Designing a nanobody against a Limnobacter DUF4878 protein

The surface this nanobody covers on the DUF4878 domain-containing protein from Limnobacter is largely nonpolar, formed by helices, a loop and neighboring strands. All structures and binding outcomes here come from computation, not measurement.

Target: MKTHYMAVVLALGLFGCSGAPGDSDVQTALQTTLRTQVQEQMNVMSALGGKSASEAAQAMLGMPKPEDIHIEDMDVSDAQKQENGDYVVKANFTTKVGEKKEKSSAKLTLSKVNGQWKISGMEKL

Starting nanobody: QVQLQESGGGLVQAGGSLRLSCAASGSTVSDAITTWYRQAPGKQREWVATMNPQGLILYASSVEGRFTLSRDNAKNTVYLQMNSLKPEDTAVYYCNLQEGLVQYWGQGTQVTVSS

Co-folded model of the target and the binder:
Amino acid sequence: MKTHYMAVVLALGLFGCSGAPGDSDVQTALQTTLRTQVQEQMNVMSALGGKSASEAAQAMLGMPKPEDIHIEDMDVSDAQKQENGDYVVKANFTTKVGEKKEKSSAKLTLSKVNGQWKISGMEKL
Amino acid sequence: QVQLQESGGGLVQAGGSLRLSCAASGSTVSDAITTWYRQAPGKQREWVATMNPQGLILYASSVEGRFTLSRDNAKNTVYLQMNSLKPEDTAVYYCNLQEGLVQYWGQGTQVTVSS
């Protein structure tokens, strides 16, 4: 099945949030989640010989650094509130790693933890 | 949808061998960074071995020379051959597959090494 492209036209700065995460919320949550996952991987590897050894191993394996990961051009649609208070959204965005860019589509699950949105699920579309 | 199915764990005596498998669907293991982790009760998760798409493999020093990571692209499966097993290798072993920036986890397979 082909991925559906949803065009959302935001004409006014008066669009209110209905409790659902907006484009900026989802962009920040996704970027932070991805950077954290890579950082956690580095932390686990650093138990072998410290931070420098972990960073060297990451580079040799071709793993991205947390600071090189950027999410851009986030376009969120079809927000669906779940019974537990989470939101499932469709997201179109650009993933930038260093100088390489790739357009992506995903179904994301967002949970609000301590007042911050976090990604708790991701399914490629 | 990416799914990982781990298998091959079990009970084995010290000095024995086991081969863990991580069969992937919805993704191609040769295009991903694949990692085995392990976690014993009450301990932090420990990195075991990683293979990148180019076939470069790195091992934790605790398993060096005893474990071998490999893949079979036709079966879309990653293997961890564990030889000369020690009681300290007892843990739940997890397969992780990183495709781009997205990581997928199996549910783990128990390895128990008795002395």
């Amino acid at each position: 099945m082909k991925t559906h492209y949803m065009a959302v036209v935001l004409a006014l700065g008066l669009f209110g949030c209905s409790g659902a995460p907006g484009d900026s919320d989802v962009q920040t949550a996704l970027q932070t989640t991805l950077r954290t996952q890579v950082q956690e991987q580095m932390n686990v590897m650093s138990a072998l010989g410290g931070k420098s050894a972990s960073e060297a191993a990451q580079a040799m394996l071709g793993m991205p650094k947390p600071e090189d990961i950027h999410i851009e051009d986030m376009d969120v649609s079809d927000a669906q509130k779940q019974e537990n208070g989470d939101y499932v959204v469709k997201a179109n965005f650009t993933t930038k790693v260093g100088e390489k860019k790739e357009k992506s589509s995903a179904k994301l699950t967002l949970s609000k933890v301590n007042g911050q949105w976090k990604i708790s699920g991701m399914e490629k579309l | 949808q990416v799914q990982l199915q781990e298998s091959g764990g079990g009970l084995v005596q010290a000095g024995g061998s086991l081969r863990l498998s991580c069969a992937a669907s919805g993704s191609t293991v040769s295009d991903a960074i694949t990692t085995w982790y392990r976690q014993a009760p009450g301990k932090q998760r420990e990195w075991v071995a990683t293979m990148n798409p180019q076939g470069l493999i790195l091992y934790a020093s605790s398993v060096e020379g005893r474990f071998t990571l490999s893949r079979d692209n036709a079966k879309n499966t990653v293997y961890l051959q564990m030889n000369s097993l020690k009681p300290e290798d007892t843990a739940v072993y997890y397969c992780n597959l990183q495709e781009g920036l997205v990581q997928y986890w199996g549910q783990g397979t128990q390895v128990t090494v008795s002395s």

Numbering runs sequentially along each chain, without an antibody scheme. Each candidate is built from and compared with the reference, the best design so far. Mutations are always in the binder.

What do I33->Y in CDR1 and Q98->T and V102->W in CDR3 do together?

Prediction: The modelled interaction gets stronger, and this candidate becomes the reference. Binder Y33 keeps isoleucine's contact with target M63 and adds hydrogen bonds to the backbone of target L61 and G62. Valine touched only target M122, whereas tryptophan also covers F93, A106 and K124. Binder T98 loses glutamine's marginal contacts. The larger aromatics plausibly help, but no mutation can be credited alone.

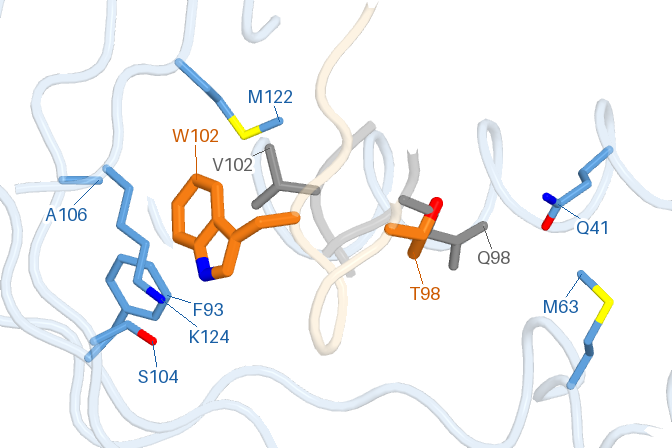
V102->W and Q98->T near target F93, A106, M122 and K124, with old side chains gray, new ones orange and target residues blue. Only one of the repeated predictions is pictured each time, with dashes for its possible hydrogen bonds; the text goes by what most predictions agree on, which may be fewer bonds.

What about N52->V in CDR2?

Prediction: Predicted affinity holds about level, and the reference stays. Asparagine lay against target L61 and hydrogen-bonded to its backbone, which valine's side chain cannot do. The binder shifts, bringing valine to target A59 and binder Y33 and T50 to target M45, which may compensate.

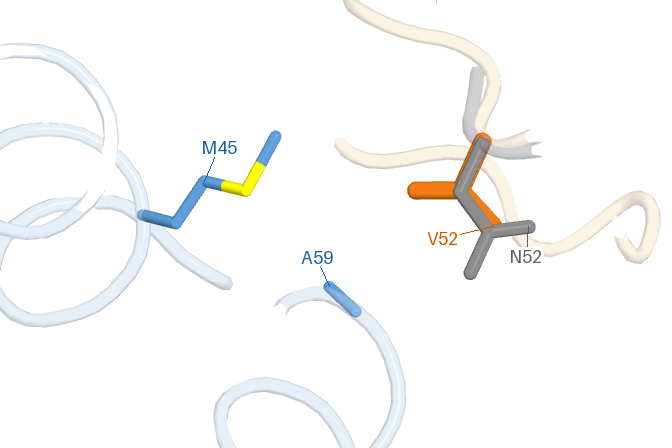
N52->V near target M45 and A59, with the old binder laid onto the new pose.

How does L56->T in CDR2 fare?

Prediction: It is computed to be neutral and is not kept. Leucine and threonine both only graze target M60 and L61, so little seems at stake.

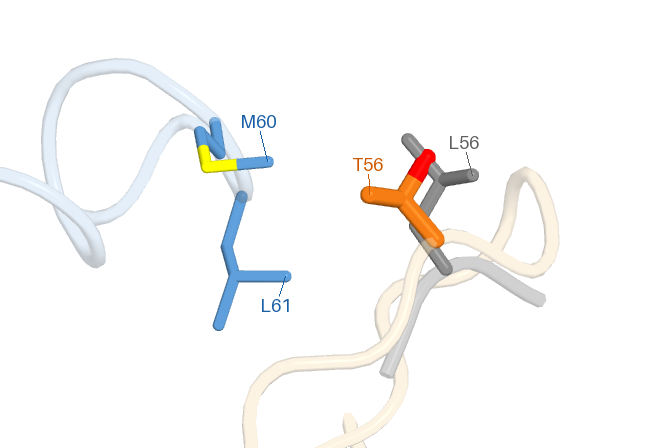
L56->T beside target M60 and L61.

And L56->N?

Prediction: The modelled interaction is essentially unchanged, as is the reference. Asparagine skims the same two target residues, suggesting that this peripheral position tolerates polar side chains.

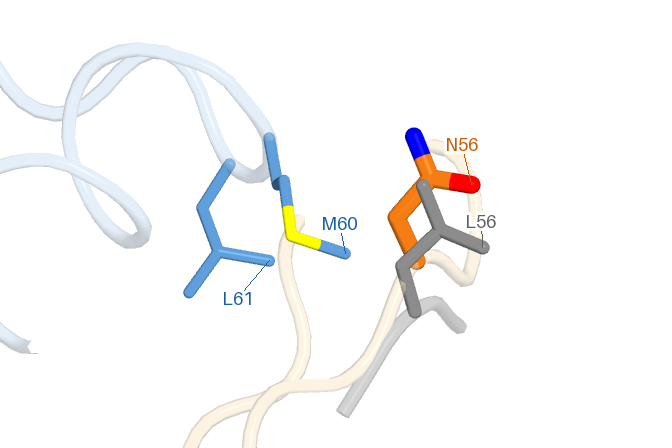
L56->N beside target M60 and L61.

What follows from Y33->E?

Prediction: Predicted affinity falls, so tyrosine stays. Glutamate only brushes target Q41 and L61, giving up tyrosine's packing and hydrogen bonds, and binder N52 loses its bond to target L61. A carboxylate probably suits this patch of nonpolar side chains and backbone carbonyls poorly.

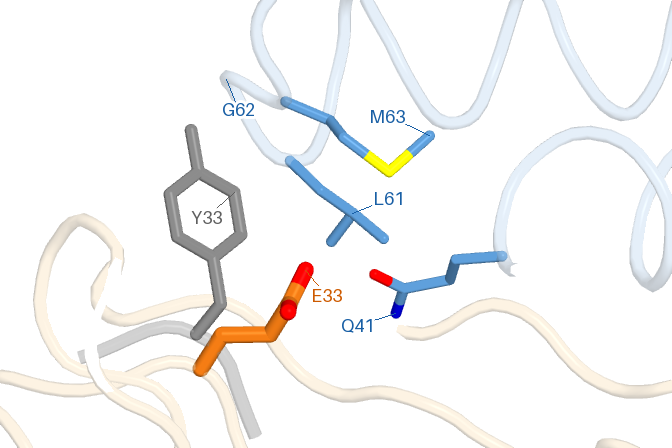
Y33->E with target Q41, L61, G62 and M63.

Does T34->S in CDR1 matter?

Prediction: It is computed to be favorable and joins the reference. Neither threonine nor serine touches the target consistently, so contacts do not explain the gain.

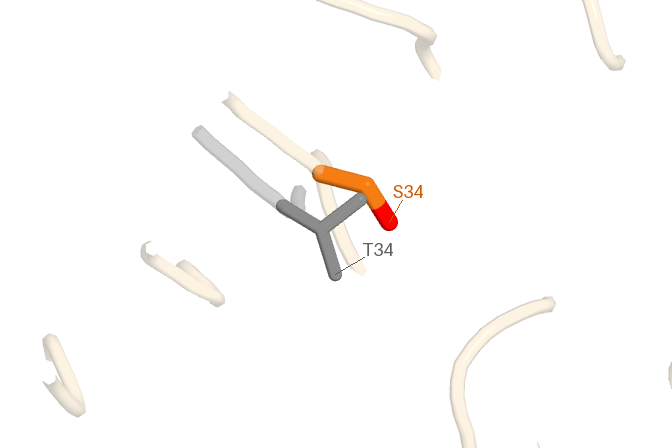
T34->S, with no target residue close enough to draw.

What does N52->L do?

Prediction: The modelled interaction gets much weaker, and the mutation is dropped. The binder has no reliable placement, so leucine's contacts are unknown. Valine also lacked asparagine's hydrogen bond to target L61 yet was tolerated, so leucine's greater bulk may be the problem.

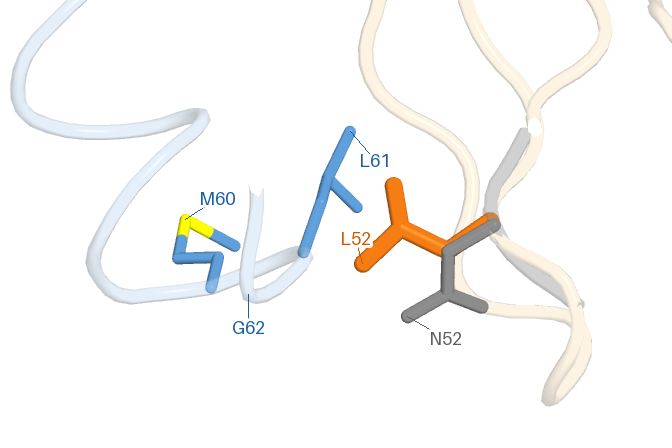
N52->L near target M60, L61 and G62, with the variant laid onto the earlier pose.

How do Y33->I, L58->F in CDR2 and Y104->N in CDR3 combine?

Prediction: Predicted affinity falls sharply, and none is kept. Isoleucine retains only target M63 of tyrosine's partners. Phenylalanine meets target M45 instead of leucine's A56, A57 and L61, and binder N104 loses a faint contact with target K124. Both losses around target L61 could contribute, but the blame cannot be divided.

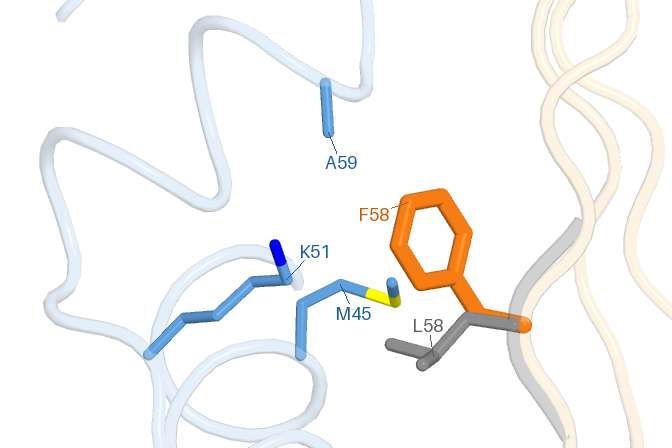
L58->F near target M45, K51 and A59, with the old binder laid onto the new pose.

What is the effect of I57->L in CDR2?

Prediction: It is expected to hurt, so isoleucine remains. Both isomers make only glancing contact with target L61, leaving the loss unexplained.

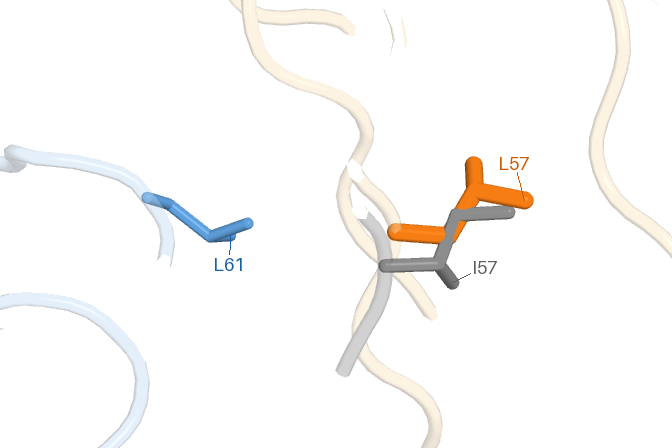
I57->L beside target L61.

What happens with L58->Y?

Prediction: This mutation is computed to be unfavorable and is set aside. The pose shifts, and tyrosine rests against target Q58 and A59 instead of A56, A57 and L61. Binder Y37, in the framework, loses its hold on target Q41 and V44. A ring may be too large for the spot that leucine fills.

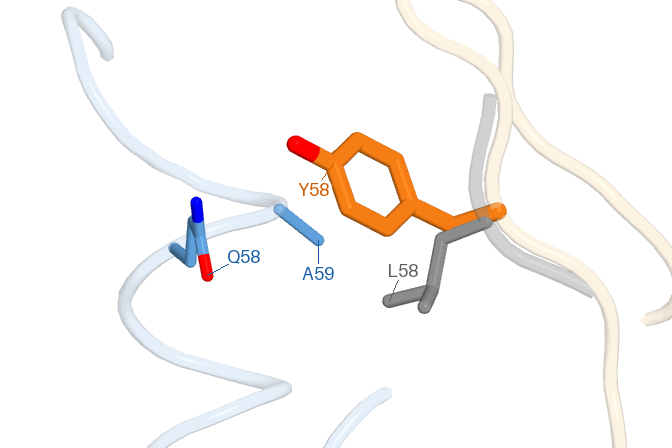
L58->Y near target Q58 and A59, with the old binder laid onto the new pose.

What about T50->S in CDR2 with L101->F and W102->M in CDR3?

Prediction: The modelled interaction weakens greatly, and the reference stands. In the reference, binder T50 touches target L61, binder L101 nestles among target L34, I69, T95 and V97, and binder W102 covers the strands. The candidate cannot be placed with confidence, and which mutation is responsible is unknown.

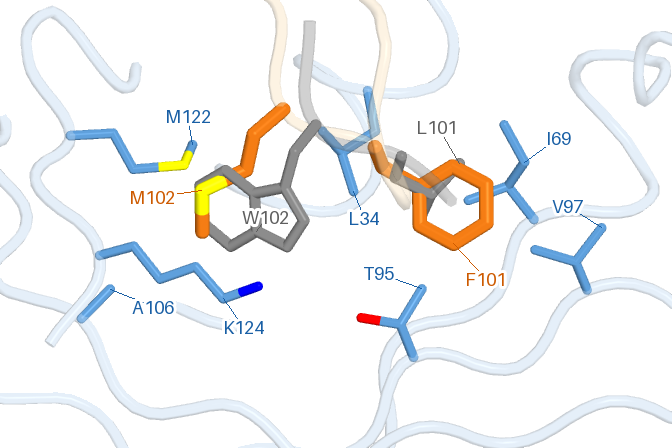
L101->F and W102->M with target L34, I69, T95, V97, A106, M122 and K124.

How does Y33->L compare?

Prediction: Predicted affinity hardly moves, and tyrosine is retained. Leucine keeps contact with target L61 but loses M63 and the backbone hydrogen bonds, while binder W47 and L56 pick up target L48 and M60. Nonpolar packing can apparently substitute for those bonds.

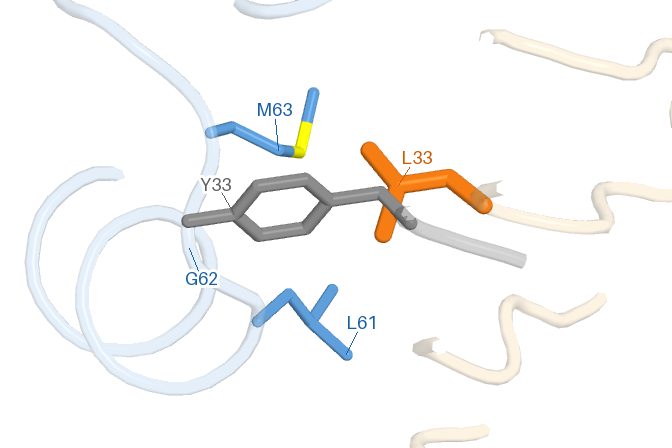
Y33->L with target L61, G62 and M63.

What comes of L101->P?

Prediction: The modelled interaction strengthens, and proline enters the reference. It touches the same target residues as leucine: L34, I69, T95 and V97. Nearby, binder W102 gains target L34, and binder Q103 hydrogen-bonds to the backbone of target Q37. Proline restricts backbone motion and may hold CDR3 in a suitable shape.

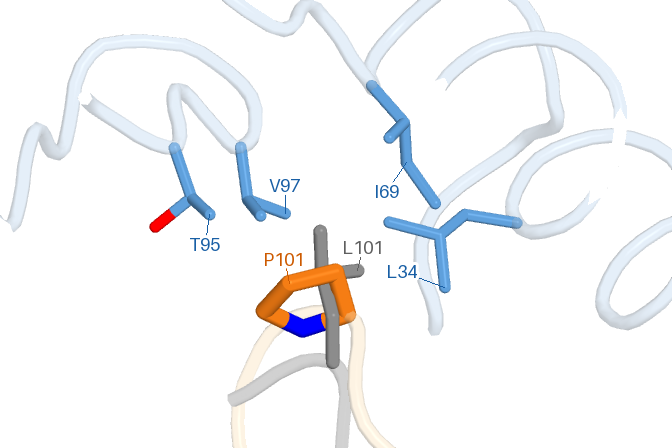
L101->P among target L34, I69, T95 and V97.

How does N52->L fare on this reference?

Prediction: It is again expected to hurt badly and is discarded. Asparagine's contacts with target L61 give way to an unresolved binding position, so the CDR3 proline does not rescue it.

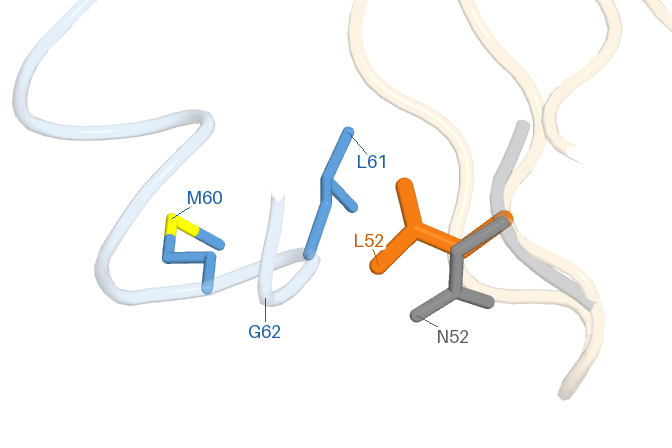
N52->L near target M60, L61 and G62, with the variant laid onto the earlier pose.

What does G100->L in CDR3 change?

Prediction: Predicted affinity rises, making this the reference. Glycine only grazed target V97, whereas leucine reaches V38, I69 and V97. Binder P101 cedes the last two and gains target F93. Filling this nonpolar site probably outweighs a new like-charge approach between binder E99 and target E102.

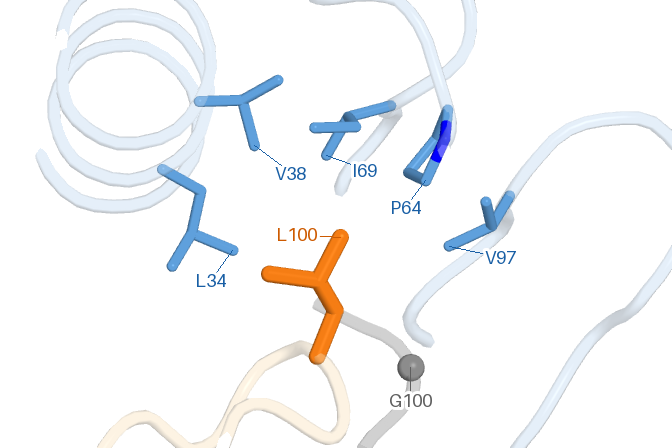
G100->L among target L34, V38, P64, I69 and V97.

What about L56->T with N96->D and T98->S in CDR3?

Prediction: Together they are computed to make little difference and are not adopted. Binder T56 sits closer against target L61 than leucine did, while binder positions 96 and 98 have no lasting target contact before or after. Binder Q103 loses target Q37, perhaps offsetting any gain.

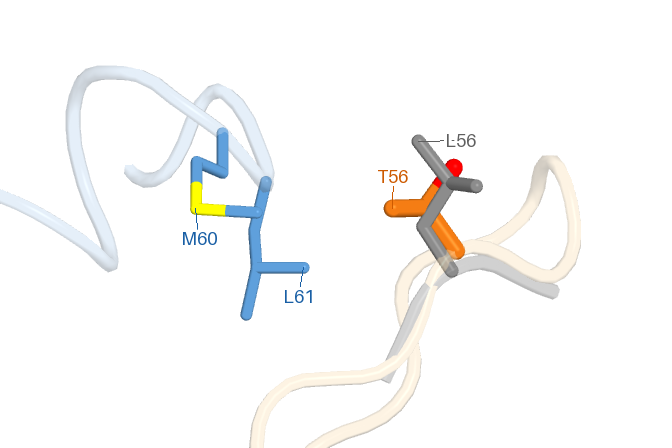
L56->T beside target M60 and L61.

And Y33->Q, I57->H and Q103->L in CDR3?

Prediction: The modelled interaction stays about as strong, and the reference is unchanged. Binder Q33 keeps only the contact with target M63, and binder H57, like isoleucine, skims target L61. Binder L103 touches target Q37 without glutamine's hydrogen bond. New bonds from binder N96 and T98 to target Q41 may make up the difference.

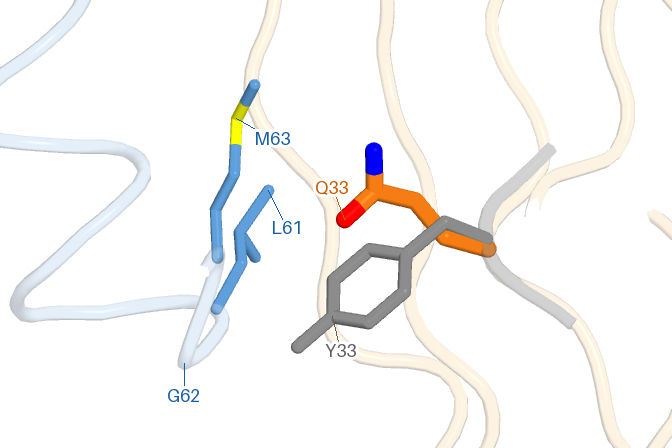
Y33->Q with target L61, G62 and M63.

The best design overall carries I33->Y, T34->S, Q98->T, G100->L, L101->P and V102->W. Its predicted affinity is far above that of the start, and its interface is modelled with confidence.

Final nanobody: QVQLQESGGGLVQAGGSLRLSCAASGSTVSDAYSTWYRQAPGKQREWVATMNPQGLILYASSVEGRFTLSRDNAKNTVYLQMNSLKPEDTAVYYCNLTELPWQYWGQGTQVTVSS

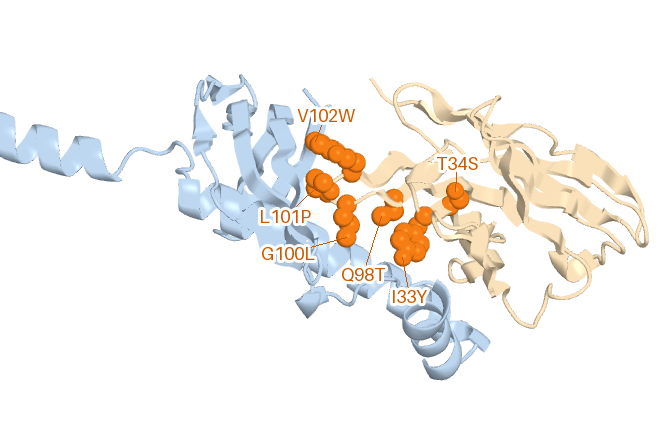
The final complex, target pale blue and binder pale orange, with side chains that differ from the start as orange spheres.

What does this target want from a binder?

The predictions favor a nonpolar CDR3 tip: leucine at binder position 100 against target V38, I69 and V97, and proline at 101 against target L34, F93 and T95. Tryptophan at binder 102 spans target S104, A106, M122 and K124, though it is never tested alone.

Around target L61, they favor tyrosine or leucine at binder 33, backbone-bonding asparagine at 52 (valine is tolerated), and leucine at 58. Binder framework residues Y37, E46 and W47 cover target V44, L48 and M45, respectively. Binder position 56 accepts small polar residues, and serine is preferred at 34 for reasons the contacts do not reveal.

In the binder, the predictions argue against glutamate at 33, leucine at 57, aromatic rings at 58 and, most strongly among single mutations, leucine at 52.